The target is ribosome modulation factor from Pseudomonadota: MEPTEALPEDDRSNDDRQWSLDSLNKAYQQGYMAGLTGHPPSQQPYSAEVLAAAWEAGWDDGEEQYQRLLKSA

The starting binder is a nanobody, numbered sequentially along its chain: EVQLVESGGGVVQPGGSLRLSCAASGFTLSRYAMYWYRQAAGIERELIAAIDSDGNTAYVDSVKGRFTISRDNSENTMYLQMNSLRAEDTGLYYCARLGREGPGFFLRESRIKSWGQGTLVTVSS

Every structure and every effect of a change described here is a computer prediction, not a measurement.

## Mutant 1: F106T

F106, in the binder's CDR3 loop, rests against A57 on a target helix. Taken alone, F106T is predicted to bind less tightly than the starting design, which stays as the parent, the best design so far. The new contacts are uncertain, but threonine's hydroxyl may be a poor match for a nonpolar spot.

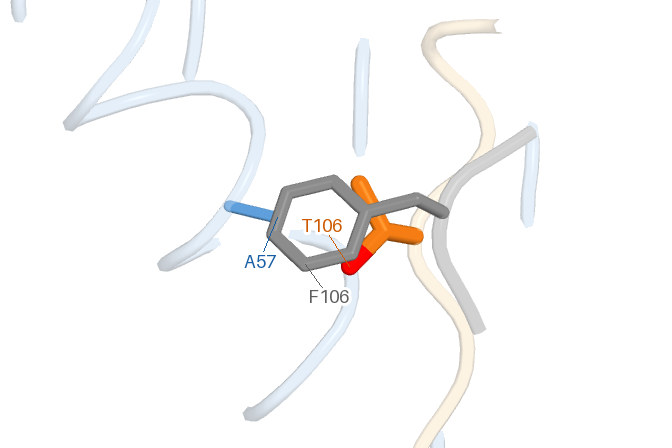
F106T beside target A57, with the old side chain in gray, the new one in orange and target residues in blue. In every panel, a dashed line is a polar contact in that particular model; the discussion ignores those that don't recur across predictions.

## Mutant 2: F105Q

Next door, the binder's F105 touches target L24 and V50. With F105Q, predicted binding is diminished. The mutant cannot be placed reliably, though a polar amide is probably a weak substitute for a ring against these greasy side chains.

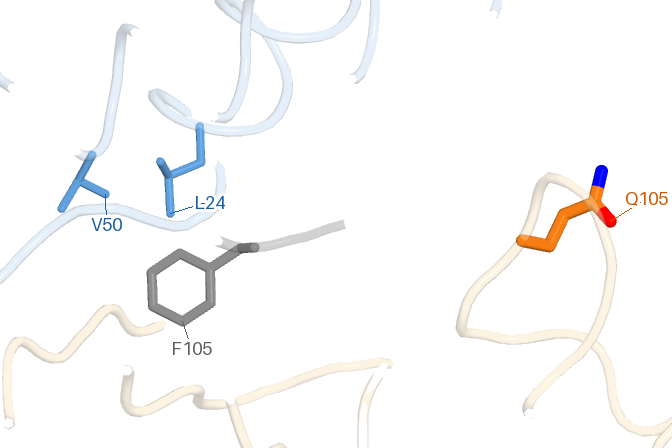
F105Q overlaid on the parent's pose, with target L24 and V50.

## Mutant 3: A58G, Y59I and L107F

Two changes fall in CDR2, where A58 touches target W19 and L21, and Y59 lies against Q18 while forming backbone hydrogen bonds with W19 and L21. The third replaces CDR3's L107, which meets target L24 and N25. Checked in silico, the trio looks like an upgrade, and it becomes the parent.

G58 only grazes the target, I59 keeps the tyrosine's contacts, and F107 extends its reach to target L21 and Y28. Elsewhere, the binder's D61 gains hydrogen bonds to target S20 and D22, and its F106 picks up Y28. The broader ring at 107 plausibly helps, but this mutant cannot separate the three changes.

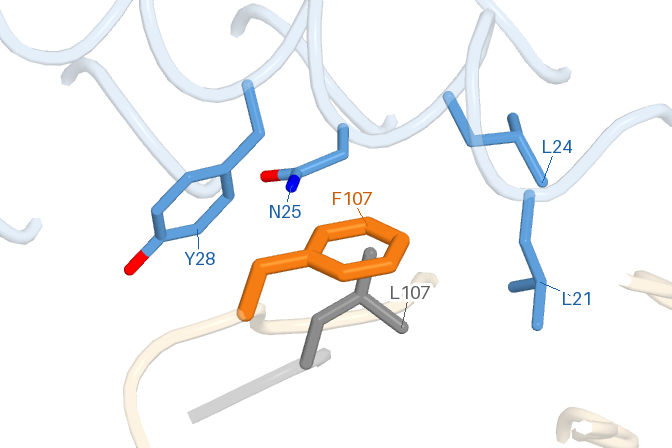
L107F with target L21, L24, N25 and Y28.

## Mutant 4: A50I

A50 in CDR2 just brushes target L21. When you put A50I into the binder, predicted affinity holds about level, so the parent stays.

Isoleucine does settle against L21, and the binder's F105 gains contact with target V50. However, binder D61 loses its hydrogen bond to target D22, and binder R108 nears the similarly charged target R68. The gains and costs may cancel.

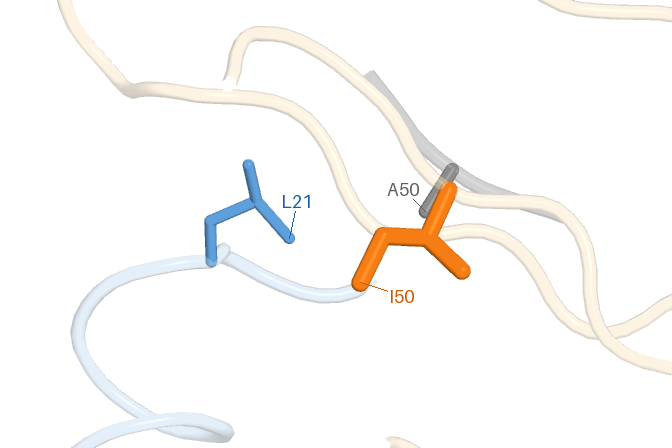
A50I next to target L21.

## Mutant 5: F106E

In the current parent, F106 lies against target Y28, A57 and D61. Binding-wise, F106E is predicted to be severely impaired. No dependable structure emerges, but glutamate would bring a negative charge close to the target's acidic D61, a likely source of repulsion.

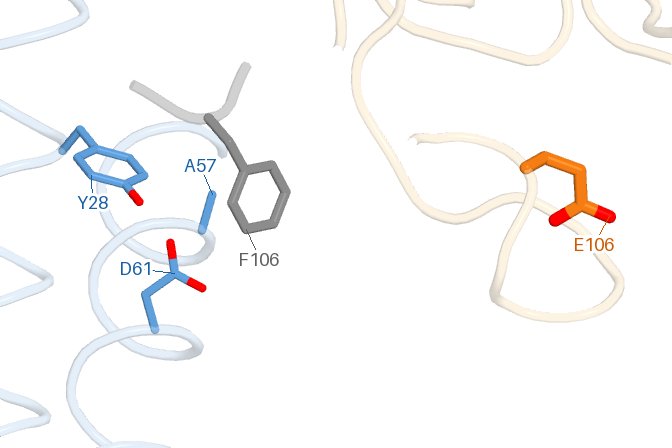
F106E overlaid on the parent's pose, with target Y28, A57 and D61.

## Mutant 6: F107I

The binder's F107 spans target L21, L24, N25 and Y28. On its own, F107I is expected to bind less tightly than the parent. Its contacts are unresolved. Since isoleucine is also hydrophobic, the loss suggests that the ring's reach or flat shape matters.

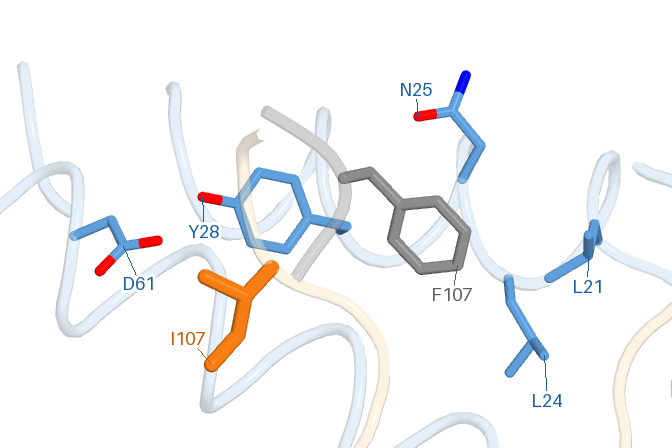
F107I with target L21, L24, N25, Y28 and D61.

## Mutant 7: F107D

Here aspartate replaces the same ring on the target's L21 to Y28 stretch. With F107D, computed binding is greatly diminished. The model finds no convincing arrangement, perhaps because a short, charged side chain covers little of this surface and is costly to pull out of water.

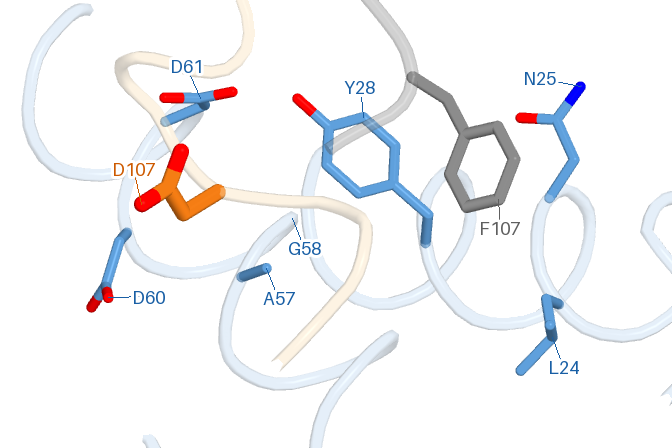
F107D overlaid on the parent's pose, with target L24, N25, Y28, A57, G58, D60 and D61.

## Mutant 8: G58V, I59G and F106W

In the parent, G58 skims target W19, L21 and L24, I59 pairs with the target backbone and touches Q18, and F106 meets target Y28, A57 and D61. Checked in silico, these three changes look like a major downgrade.

There is no trustworthy structure to show why. Added bulk at 58 or 106 could crowd the interface, and a flexible glycine at 59 could loosen the backbone pairing.

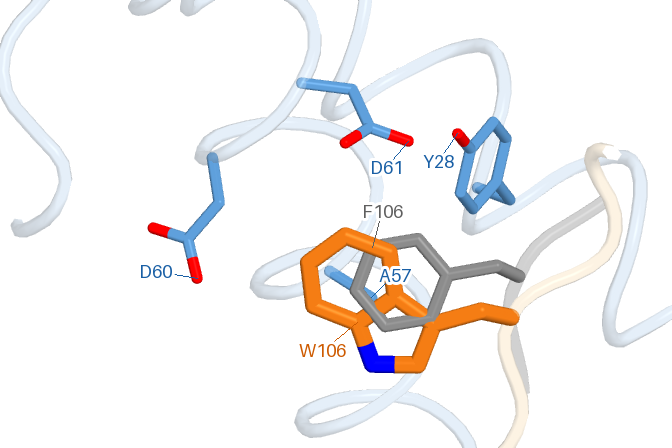
F106W with target Y28, A57, D60 and D61.

## Mutant 9: F106V

This change swaps the ring against target Y28, A57 and D61 for a small, branched side chain. When you put F106V into the binder, predicted affinity rises sharply, making this the new parent.

V106 keeps only the Y28 contact. The binder's R108 gains a hydrogen bond to target Y32, while its D61 loses the one to target D22. A compact nonpolar residue may let the loop seat better. Threonine has nearly the same shape yet fared worse than phenylalanine, which points to polarity as its problem, although it was tried in an earlier parent.

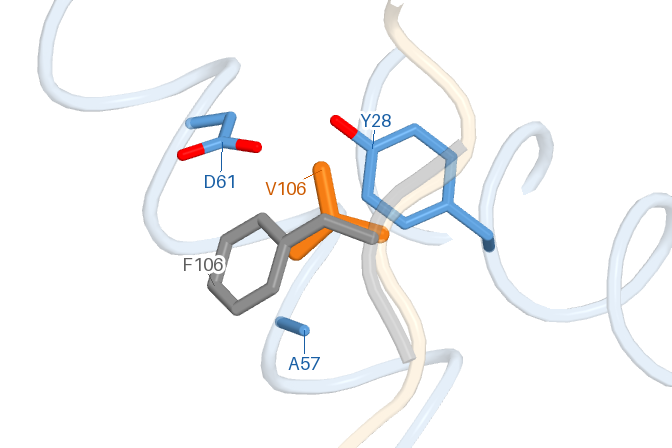
F106V with target Y28, A57 and D61.

## Mutant 10: A50Y, T57V and F107T

The binder's A50 lightly touches target L21, T57 hydrogen bonds to the backbone of target R17 and W19, and F107 covers the helix patch around L24. Taken together, these changes are predicted to make binding far weaker than the parent's.

Y50 reaches target L24, and V57 keeps the backbone pairing and touches Q18 but loses threonine's extra bond to R17. T107 holds only target N25, with a hydrogen bond, while the binder's F105 picks up L21, N25 and A54. Losing the ring at 107 may outweigh these new contacts, though the other changes could share the blame.

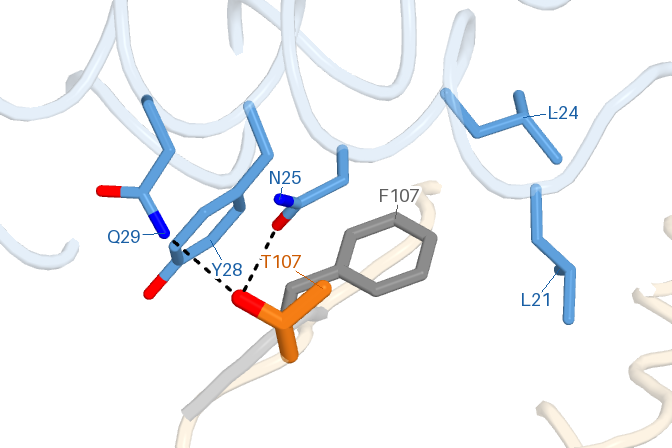
F107T with target L21, L24, N25, Y28 and Q29.

## Mutant 11: G58A, F105Q and R108S

The parent's G58 sits close to target W19, L21 and L24, its F105 rests on L24 and V50, and its R108 lies along Y28 and Y32, hydrogen bonding to the latter. With all three changed, modelled binding is heavily diminished.

The new contacts cannot be read reliably. F105Q was already unfavorable alone, so this says little about R108S itself.

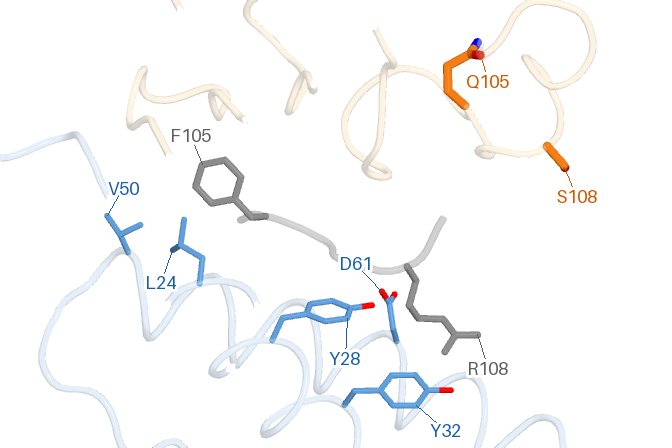
F105Q and R108S overlaid on the parent's pose, with target L24, Y28, Y32, V50 and D61.

## Mutant 12: G58A

This change restores the original alanine where glycine makes only glancing contact with target W19, L21 and L24. Checked in silico, G58A looks like a large downgrade.

The methyl group presses on L21, and contacts shift over in CDR3. R108 loses its hydrogen bond to target Y32 and moves against target D61, where R111 loses its packing. Glycine probably permits a close approach that positions the rest of this interface.

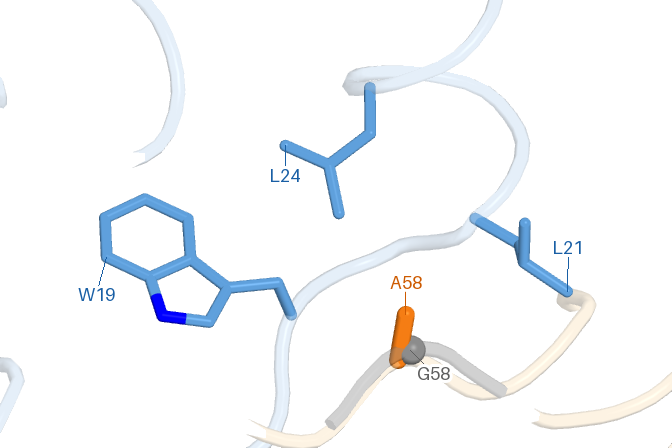
G58A with target W19, L21 and L24.

## Mutant 13: F107S

Serine now replaces the binder's ring against target L21, L24, N25 and Y28. Binding-wise, F107S is predicted to be badly impaired. Its placement is unclear, but a tiny polar residue would presumably leave this largely hydrophobic patch uncovered.

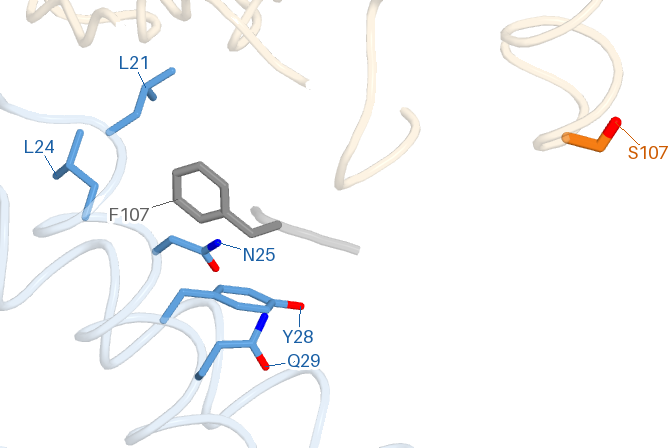
F107S overlaid on the parent's pose, with target L21, L24, N25, Y28 and Q29.

## Mutant 14: N56W

N56 in CDR2 touches target V50. Taken alone, N56W is expected to bind more tightly than the parent, and it is carried forward.

Tryptophan keeps V50 and adds target R17 and W19. Its broad ring likely helps by bridging the target's strand and a helix, offering a flat face that suits both arginine and aromatic neighbors. That apparently outweighs bringing the binder's D54 near the target's negatively charged E49.

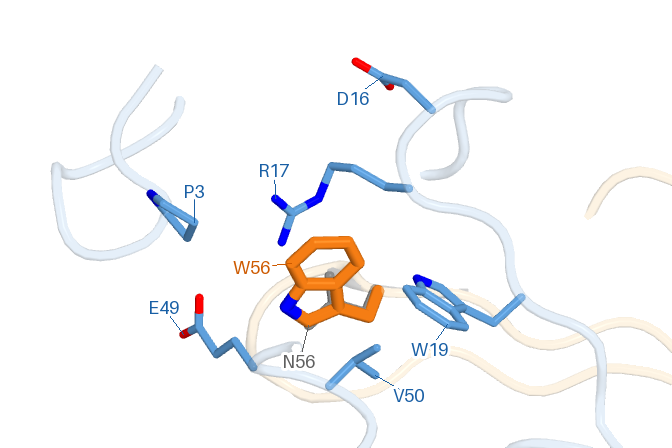
N56W, with the earlier binder overlaid on the mutant's pose, beside target P3, D16, R17, W19, E49 and V50.

## Mutant 15: S30H

S30 in CDR1 has no consistent contact with the target. With S30H, predicted binding is essentially preserved, and the parent stays. Histidine finds no lasting partner either, which probably explains the indifference.

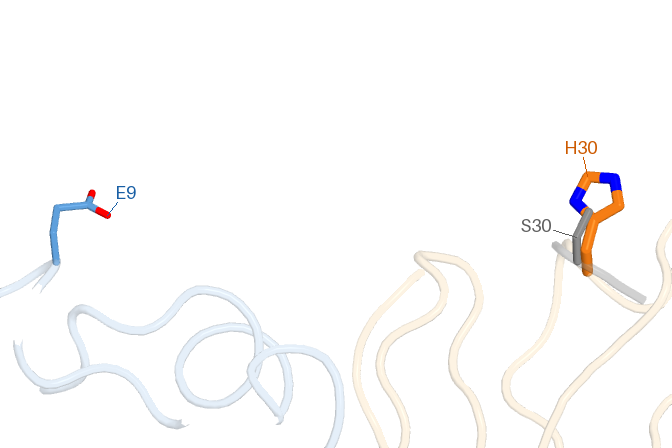
S30H with target E9.

## Mutant 16: G55W, W56D and I59S

In CDR2, G55 grazes target R17, W56 covers R17, W19 and V50, and I59 leans on Q18 while pairing with the target backbone. When you put these three changes into the binder, computed affinity falls steeply.

W55 still hardly reaches R17. D56 forms a salt bridge with R17 and keeps V50 but loses W19, while S59 keeps the backbone bonds and loses Q18. The salt bridge seems unable to repay the lost packing, though no single change can be blamed.

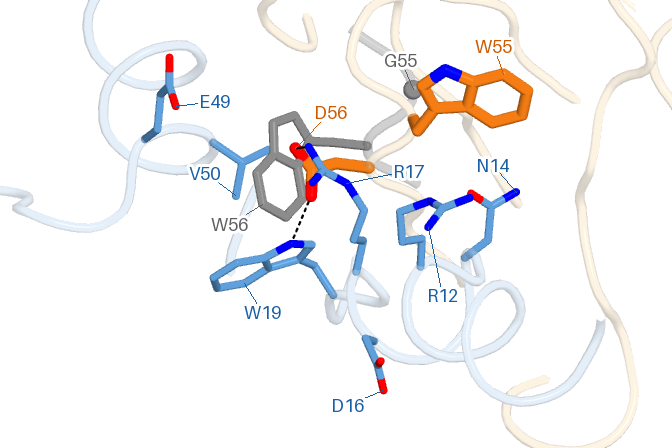
W56D and G55W with target R12, N14, D16, R17, W19, E49 and V50.

## Mutant 17: W56K, T57Q and I59L

The binder's W56 lies on target R17, W19 and V50, while T57 and I59 pair with the target's strand. Binding-wise, this mutant is predicted to be strongly impaired.

The model leaves its position in doubt. Lysine may repel R17, and replacing two beta-branched residues, which favor strand geometry, may weaken the pairing.

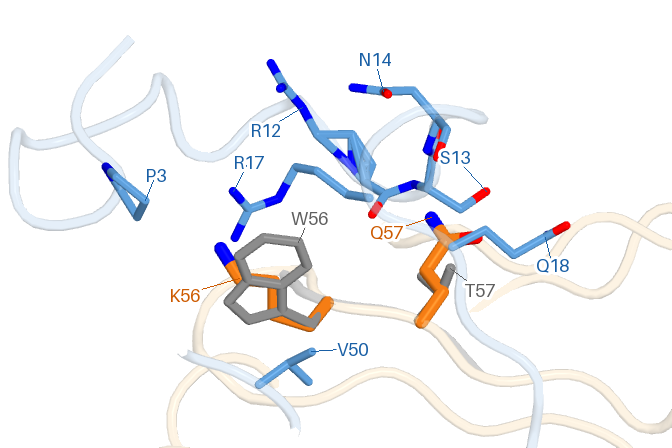
W56K and T57Q overlaid on the parent's pose, with target P3, R12, S13, N14, R17, Q18 and V50.

## Mutant 18: F105Y

This change adds a hydroxyl to the binder's ring against target L24 and V50. By itself, F105Y is predicted to bind far less tightly than the parent. No reliable contacts are available, but together with F105Q it suggests a snug, oily site that tolerates polar groups poorly.

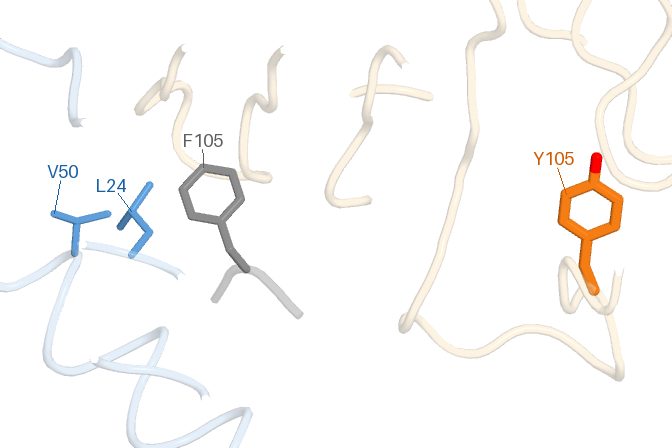
F105Y overlaid on the parent's pose, with target L24 and V50.

## Mutant 19: G58S

Serine adds a small polar side chain where the binder's G58 skims target W19, L21 and L24. With G58S, predicted binding is sharply diminished. The geometry is uncertain, but as with alanine, even a small side chain seems to get in the way.

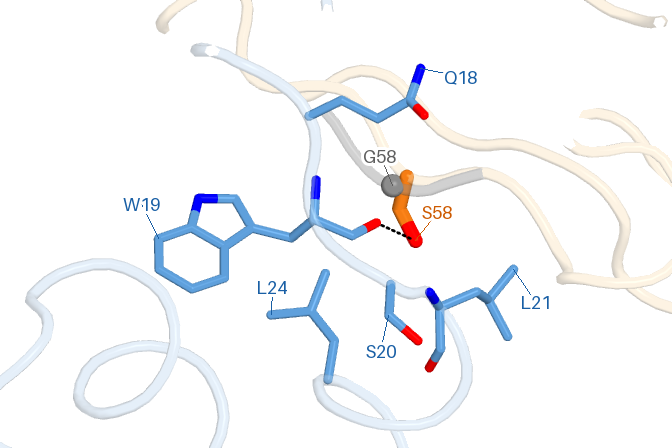
G58S with target Q18, W19, S20, L21 and L24.

## What this target wants

The best design is mutant 14, which carries N56W, A58G, Y59I, F106V and L107F. Its interface is confidently modelled, and it is predicted to bind far better than the starting design.

Its sequence is: EVQLVESGGGVVQPGGSLRLSCAASGFTLSRYAMYWYRQAAGIERELIAAIDSDGWTGIVDSVKGRFTISRDNSENTMYLQMNSLRAEDTGLYYCARLGREGPGFVFRESRIKSWGQGTLVTVSS

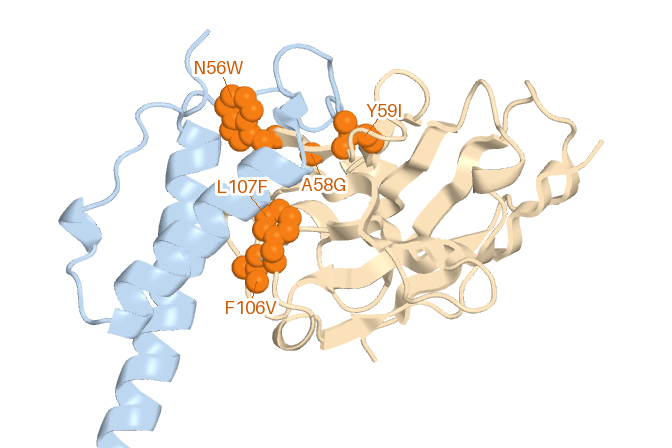
The final complex, with the target in pale blue, the binder in pale orange and side chains that differ from the start as orange spheres.

The predictions favor a CDR2 that pairs backbone to backbone with target R17, W19 and L21 through binder positions 57 and 59. Threonine and isoleucine serve there, though neither was tested alone. Position 56 benefits from tryptophan spanning target R17, W19 and V50, and position 58 does best as glycine. From the framework, binder L47 touches target L21 and binder D61 hydrogen bonds to S20.

In CDR3, they favor closely fitted nonpolar side chains against the target's helices: phenylalanine at 105 on L24 and V50, a compact valine at 106 on Y28, and phenylalanine at 107 across L21, L24, N25 and Y28. Alongside these, binder R108 hydrogen bonds to target Y32 and binder R111 forms salt bridges with target D61 and E64, although no mutant isolates either arginine.

The changes to avoid, by these predictions, are polar or charged groups at binder positions 105 to 107, loss of the ring at 107, and even a small side chain at 58. Extra bulk from A50I or S30H offers no expected gain.